# Substitutions in a minibinder designed against a DUF2249 domain-containing protein

Target, a DUF2249 domain-containing protein from Actinomycetes: MKNLSILRRNTVMSLPISEKKGGCGCGHHNETPTLDARDLSPAIRHGAILGAIGQLQSGSSMDLIAPHNPLPLLEQVYELFGASVEITYVSEDPWTLNFAKS

Starting binder, 85 residues: RKVKFKFEDDDDDEEGEYEEEIVLELFIGQARSVRNRLRRNGGGFKRAIRQLKKMRDQIKEQMPDADPEKLEEADRLMDEVLRLS

Backbone model:
Amino acid sequence: MKNLSILRRNTVMSLPISEKKGGCGCGHHNETPTLDARDLSPAIRHGAILGAIGQLQSGSSMDLIAPHNPLPLLEQVYELFGASVEITYVSEDPWTLNFAKS
Amino acid sequence: RKVKFKFEDDDDDEEGEYEEEIVLELFIGQARSVRNRLRRNGGGFKRAIRQLKKMRDQIKEQMPDADPEKLEEADRLMDEVLRLS
């Protein structure tokens, strides 16, 4: 009889609020997340990319789309992560690379 | 050990200064990826192949004392790419 206030604390009921946007969890474990760096401001581009790579879990990967072959960025990836991140070139139109964390 | 190197072959051809080991690893990775795709499809990647040719020439001229095992792997991969292209 003292637990009713818990119901009121669920401001939004924490229940049915789902991001019903695509995404759903169960269906696509093979989909590789993609970061399109062409949409990123130059001022934050390297930091955003390095941050995304740094948050990859072991065994996970991501794709990066870049406006050109991003070799200065790749130097930073090598220095920060070394062999723990494998870089594979996927395509040249547009330039697309895969980063796989081991 | 750093080397002056130019990776971009399009509009902005500015040389940068990079670690030799990184240059070799990036070349080998790109060449291997292109070779694997050429093995599957038999064609394509003409822009990447042109870039690889330029990179190999620079590696041979500017990095003759780099890791000999990686230099050999780089040459082997480039020869395969050229044979398949």
């Amino acid at each position: 009889m003292k637990n009713l206030s818990i119901l009121r604390r669920n401001t939004v009921m924490s229940l049915p609020i789902s991001e019903k946007k695509g995404g759903c969890g169960c269906g696509h474990h093979n989909e590789t997340p993609t970061l399109d760096a062409r949409d990123l401001s130059p001022a934050i581009r390297h930091g955003a990319i390095l941050g995304a790579i740094g948050q990859l879990q072991s065994g996970s990967s991501m794709d990066l789309i870049a406006p050109h072959n991003p070799l200065p960025l790749l130097e930073q990836v090598y220095e920060l992560f070394g062999a723990s991140v494998e870089i594979t070139y996927v395509s040249e139109d547009p330039w697309t690379l895969n980063f796989a964390k081991s | 050990r750093k080397v002056k190197f130019k990776f971009e072959d399009d509009d902005d051809d500015e040389e940068g200064e990079y670690e030799e080991e990184i240059v070799l690893e990036l070349f080998i990775g790109q060449a291997r990826s292109v070779r694997n795709r050429l093995r599957r499809n038999g064609g394509g990647f003409k822009r990447a192949i042109r870039q690889l040719k330029k990179m190999r020439d620079q590696i041979k001229e500017q990095m003759p004392d780099a890791d000999p095992e990686k230099l050999e792997e780089a040459d082997r991969l480039m020869d395969e790419v050229l044979r398949l292209s």

The site comprised a helical stretch of the target (Leu71, Pro72, Leu74, Glu75, Tyr78), a strand (Ile87 to Ser91) and adjoining loops (His68, Asn69, Glu92, Asp93, Trp95). All structures and outcomes below were computed, not measured, and real binding may differ.

Each mutant was made from the running best and compared with it. Substitutions refer to the binder. The starting design, which served as the first running best, could not be placed reliably on the target.

## The binder's strands

Glu8Asn replaced an acidic residue in the first strand, for which no contacts could be assigned. Against the running best, predicted binding was a tie. The mutant also lacked a reliable pose and was not kept.

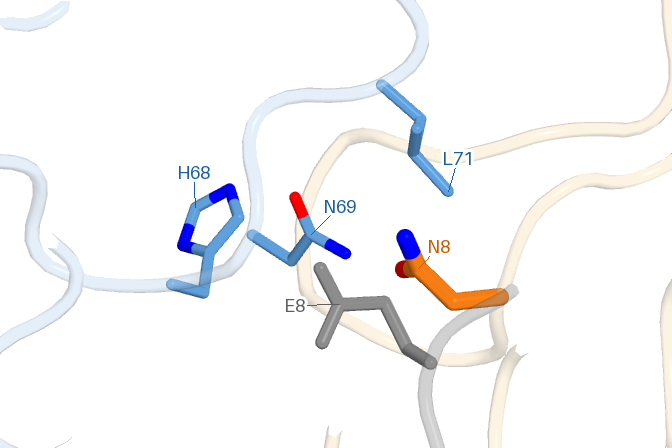
Glu8Asn near target His68, Asn69 and Leu71, with the old side chain in gray, the new one in orange and target residues in blue. These views use one predicted model apiece and draw its polar contacts as dashes; only those that persist from model to model count as bonds in the text.

Glu8Lys/Arg37Met reversed the charge at the same position and removed a charge from the first helix, where contacts were equally undefined. In the computational screen, the pair was predicted to leave binding essentially unchanged. Lys8 lay against target His68 and Asn69, and Met37 grazed Tyr89 and Val90, but these contacts brought no evident advantage and the pair was set aside.

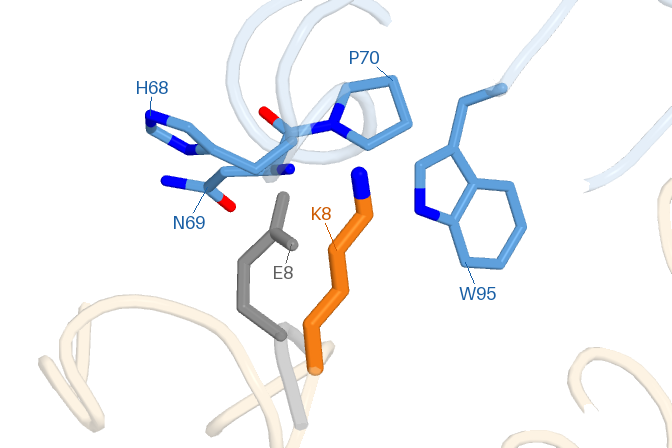
Glu8Lys near target His68, Asn69, Pro70 and Trp95, with the old binder superposed on the new pose.

Tyr18Asn exchanged an aromatic residue in the second strand, with no assignable partner, for a small amide. Adding it was expected to weaken binding, and Tyr18 was retained. Neither design docked convincingly, so contacts offered no explanation.

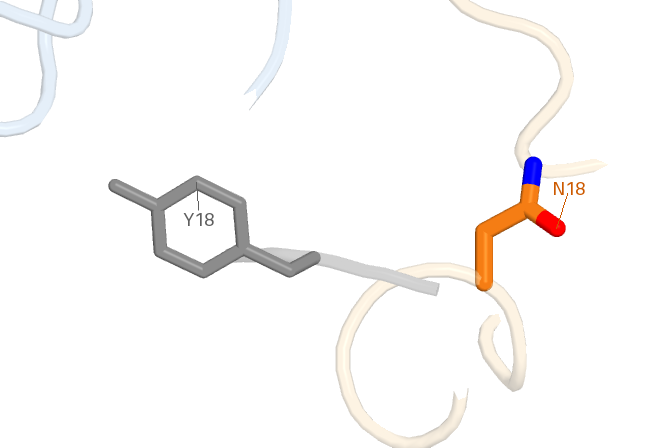
Tyr18Asn, with the old binder superposed on the new pose and no target residue close enough to draw.

Glu8Gln removed the charge of the still unplaced Glu8 while preserving its length. The computed comparison with the running best was again a tie, and the pose remained uncertain. Charge at this position seemed to matter little, and Glu8 stayed.

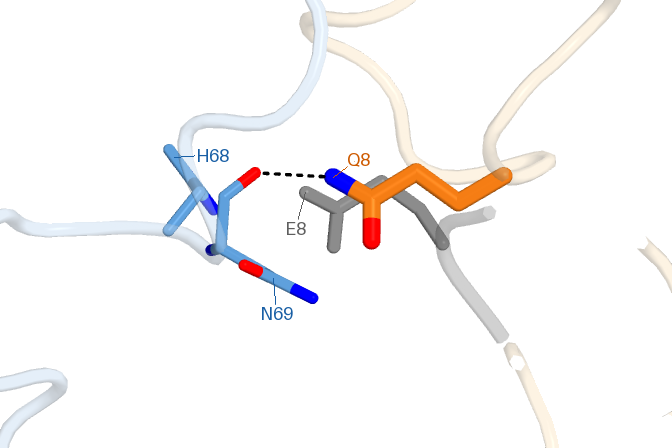
Glu8Gln near target His68 and Asn69.

## The binder's helices, loop and second strand

Leu26Phe/Phe45Arg enlarged a hydrophobic residue in the first helix and put a charge in place of an aromatic loop residue. Neither had known partners at this stage. The screen predicted weaker binding, and the pair was dropped. No dependable pose emerged, and the two effects could not be separated.

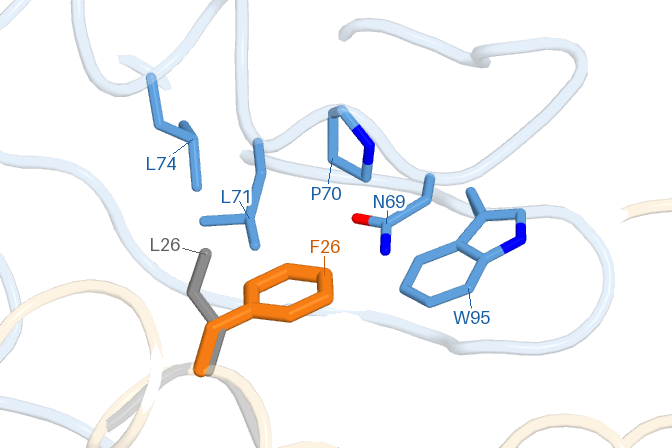
Leu26Phe near target Asn69, Pro70, Leu71, Leu74 and Trp95, with the old binder superposed on the new pose.

Gln30Tyr/Ala48Arg put a larger side chain in each helix, again at positions without defined contacts. This combination was expected to loosen binding and was not kept. The added bulk may have been hard to accommodate, but the pose was too uncertain to tell.

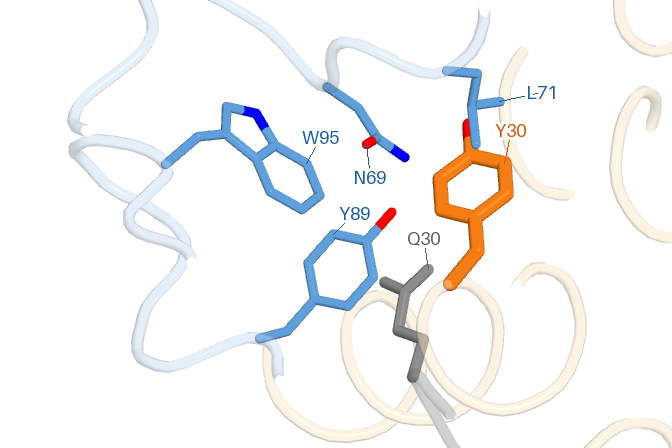
Gln30Tyr near target Asn69, Leu71, Tyr89 and Trp95.

Asp12His replaced a second-strand carboxylate, also without an assigned partner, with an imidazole ring. In predicted binding, the mutant held a large advantage and became the running best. The binder now adopted a defined pose, with His12 against target His68. A ring may pack there better than a short, strongly hydrated aspartate, although this contact alone hardly explained so large a change.

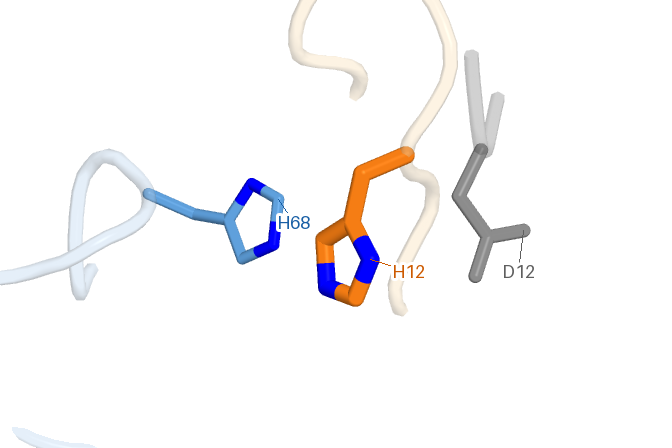
Asp12His beside target His68.

## The first helix and the target's helical face

Leu26Ile altered the branching of a residue that rested on target Leu74 and Glu75. The screen predicted weaker binding, so Leu26 was retained. Ile26 touched the same residues, leaving the loss unexplained by contacts. Its β-branched shape may have fitted less closely or suited the helix less well.

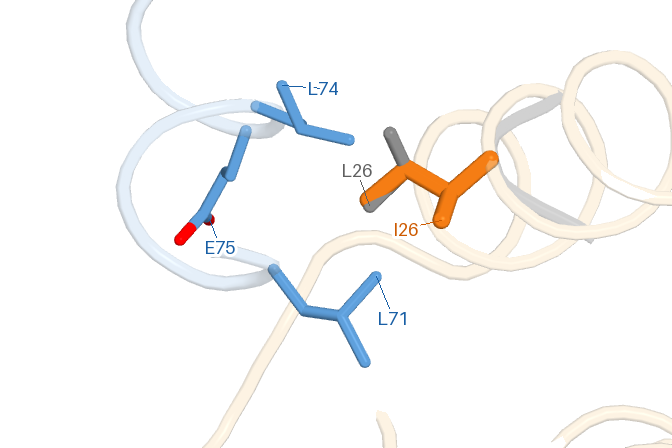
Leu26Ile near target Leu71, Leu74 and Glu75.

Glu25Tyr replaced an acidic residue lying against target Tyr78. Adding it was expected to tighten binding, and it was carried forward. Tyr25 kept the same partner, and its ring probably offered Tyr78 a better packing surface than glutamate had. Elsewhere, binder Glu21 came against Tyr78 and binder Ile22 left Glu79. Binder Arg47 exchanged a hydrogen bond to the Glu92 backbone for a salt bridge with Asp93.

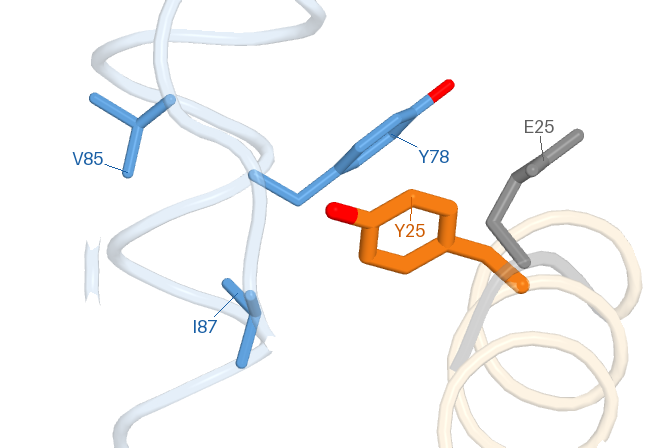
Glu25Tyr near target Tyr78, Val85 and Ile87.

Val23Ile/Gly29Leu enlarged two first-helix residues that had no persistent contact with the target. The computed advantage went to the mutant, which became the running best. Leu29 reached target Ile87, while Ile23 still made no lasting contact, and binder Glu21 lost its packing and hydrogen bond with Tyr78. Leucine could both add hydrophobic contact and steady the helix relative to glycine, but neither substitution was tested alone.

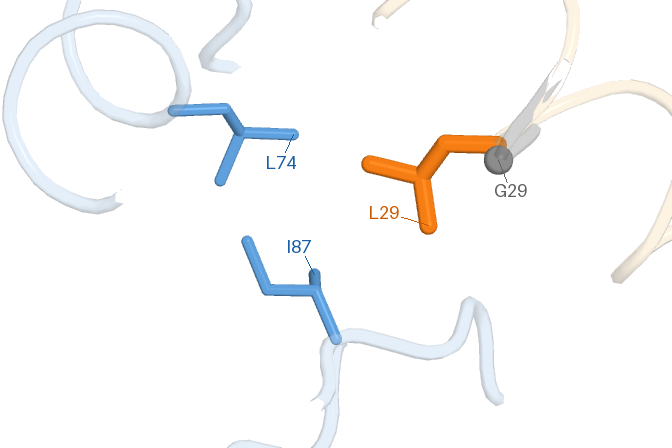
Gly29Leu near target Leu74 and Ile87.

## The second helix and the loop

Lys60Arg exchanged one basic residue for another at a second-helix position that did not engage the target. The screen predicted essentially unchanged binding, and Lys60 stayed. Arg60 likewise found no partner, consistent with a position outside the interface.

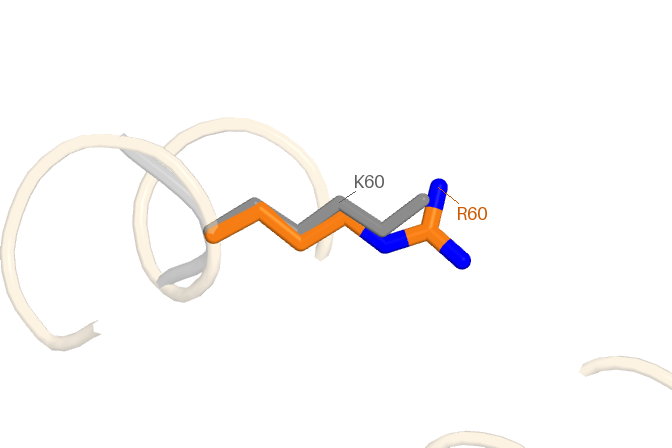
Lys60Arg, with no target residue close enough to draw.

Glu21Gln/Phe45Ile changed a residue that only brushed target Tyr78 and the loop residue that covered Val90, Ser91 and Glu92. The pair was expected to make binding much weaker and was discarded. Gln21 had no stable contact, and Ile45 merely skimmed Glu92. Binder Leu29 reached Tyr89, but Gln30 and Arg37 lost their hydrogen bonds to that residue and Ser33 left Thr88. Removing the broad phenyl ring plausibly loosened the hold along the target strand, though Glu21Gln may have contributed.

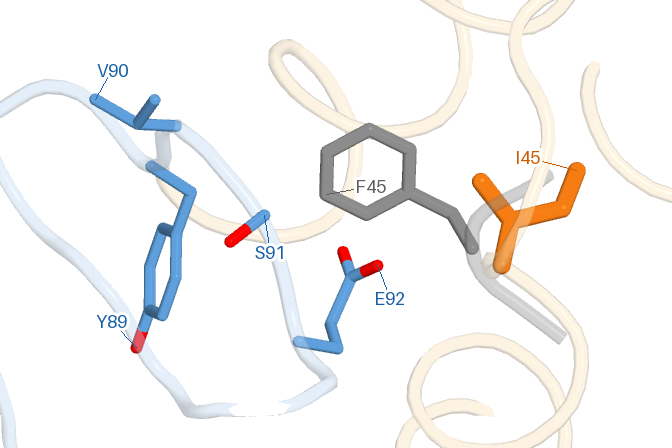
Phe45Ile near target Tyr89, Val90, Ser91 and Glu92.

## Along the target strand and its neighbouring loops

Arg37Lys altered a residue that packed against target Val90 and hydrogen-bonded to the Tyr89 backbone. Modelled binding was level with the running best, and Arg37 was retained. Lys37 kept the packing without the hydrogen bond, while binder Glu21 regained a hydrogen bond to Tyr78. The arginine's bond was apparently dispensable or compensated.

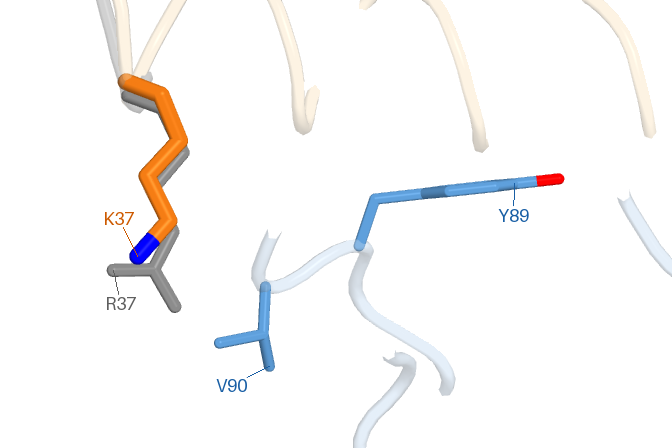
Arg37Lys near target Tyr89 and Val90.

Gln30Met replaced an amide that hydrogen-bonded to target Asn69 and Tyr89 and also lay against Tyr89. The screen predicted stronger binding, and the mutant became the running best. Met30 gave up the hydrogen bonds but stayed on Tyr89. Binder Met55 now touched Leu71, and Arg47 recovered its bond to the Glu92 backbone. A flexible nonpolar chain may suit this spot better than an amide that must shed water, or than the bulkier tyrosine tried earlier with Ala48Arg.

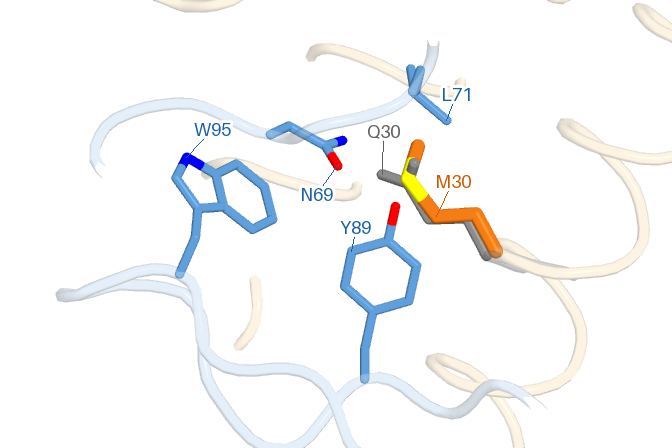
Gln30Met near target Asn69, Leu71, Tyr89 and Trp95.

His12Met/Ser33Tyr changed the residue against target His68 and a small helix residue that touched Thr88 and Tyr89 and hydrogen-bonded to the Tyr89 backbone. Together they were expected to weaken binding greatly, and neither was kept. Met12 still touched His68, while Tyr33 extended from Tyr89 to Glu92, hydrogen-bonding to the latter. Binder Leu26, Leu29 and Met30 also gained contacts. However, positions 33 and 37 both lost their bonds to the Tyr89 backbone, and binder Asp9 left Trp95. The tyrosine may have shifted a closely seated helix, or the histidine ring may have been needed. In either case, broader contact did not mean better predicted binding.

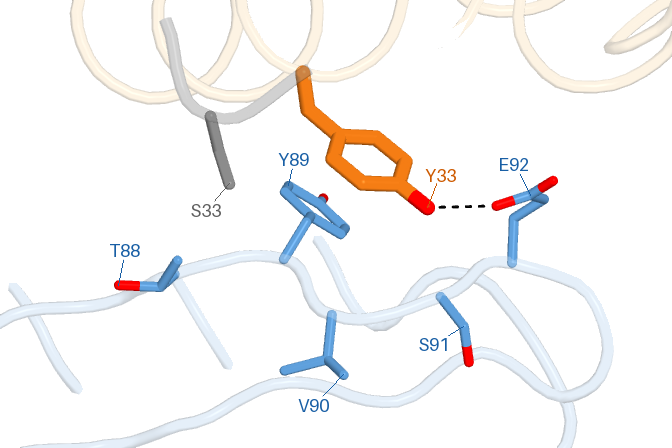
Ser33Tyr near target Thr88, Tyr89, Val90, Ser91 and Glu92.

Asp9Asn/Ile22Ala neutralized a strand residue that packed and hydrogen-bonded with target Trp95, and shortened a helix residue resting on Glu75 and Tyr78. The computed comparison was a tie, leaving the running best in place. Asn9 bonded to the Asn69 backbone instead, and Ala22 kept only Tyr78. Binder Leu26 gained Glu75 and Met30 gained Leu71, whereas Phe45 left Val90, Gln51 stopped packing on Asn69, and the Arg47 salt bridge was lost. These changes may have roughly cancelled.

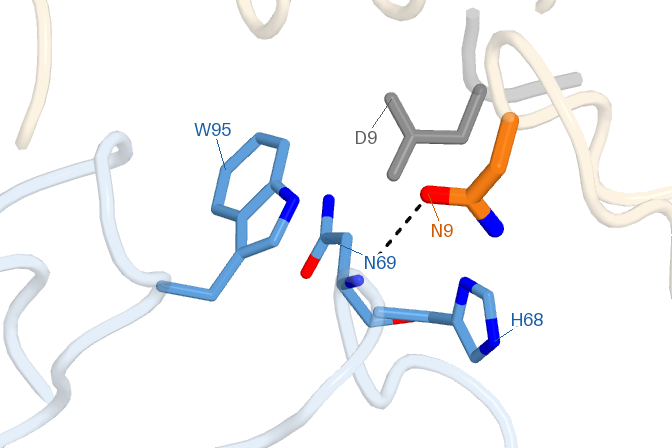
Asp9Asn near target His68, Asn69 and Trp95.

## The complete interface

The best design carried Asp12His/Val23Ile/Glu25Tyr/Gly29Leu/Gln30Met. It had a confidently modelled interface and was predicted to bind far better than the starting design.

Its sequence was: RKVKFKFEDDDHDEEGEYEEEIILYLFILMARSVRNRLRRNGGGFKRAIRQLKKMRDQIKEQMPDADPEKLEEADRLMDEVLRLS

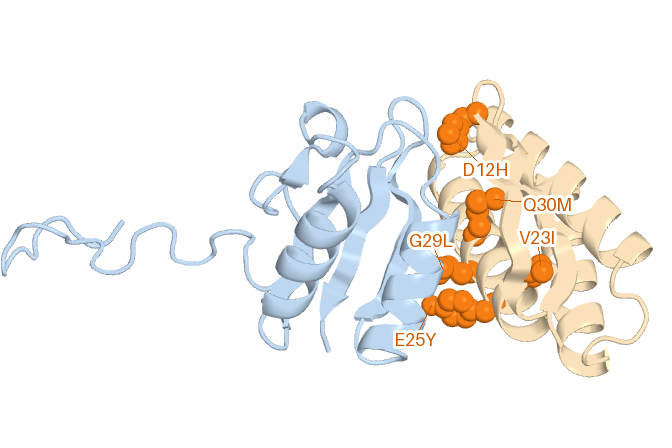
The final complex, with the target in pale blue, the binder in pale orange and side chains differing from the start as orange spheres.

The predictions favored a largely hydrophobic first helix spanning the target's helix and strand. Binder position 25 preferred an aromatic ring to glutamate against Tyr78, position 26 leucine to isoleucine against Leu71 and Leu74, and position 30 methionine to glutamine against Tyr89. Leucine at 29, facing Ile87, was favored in combination with Ile23. Beside target His68, histidine at 12 gave the only large single-step gain.

The modelled interface also drew on binder Phe7 against Leu71 and Pro72, Tyr18 against Glu75, the small Ser33 against the strand, and Phe45 over Val90 to Glu92. The backbone of binder residues 45 to 48 hydrogen-bonded to Glu92, and Arg47 paired with Asp93. Positions 8, 37 and 60 tolerated the alternatives tried.

The predictions argued against aspartate at 12, asparagine at 18 and isoleucine at 26. Less directly, since the evidence came from paired substitutions, they discouraged replacing His12 or Phe45 and placing bulky side chains at 26, 30, 33 or 48.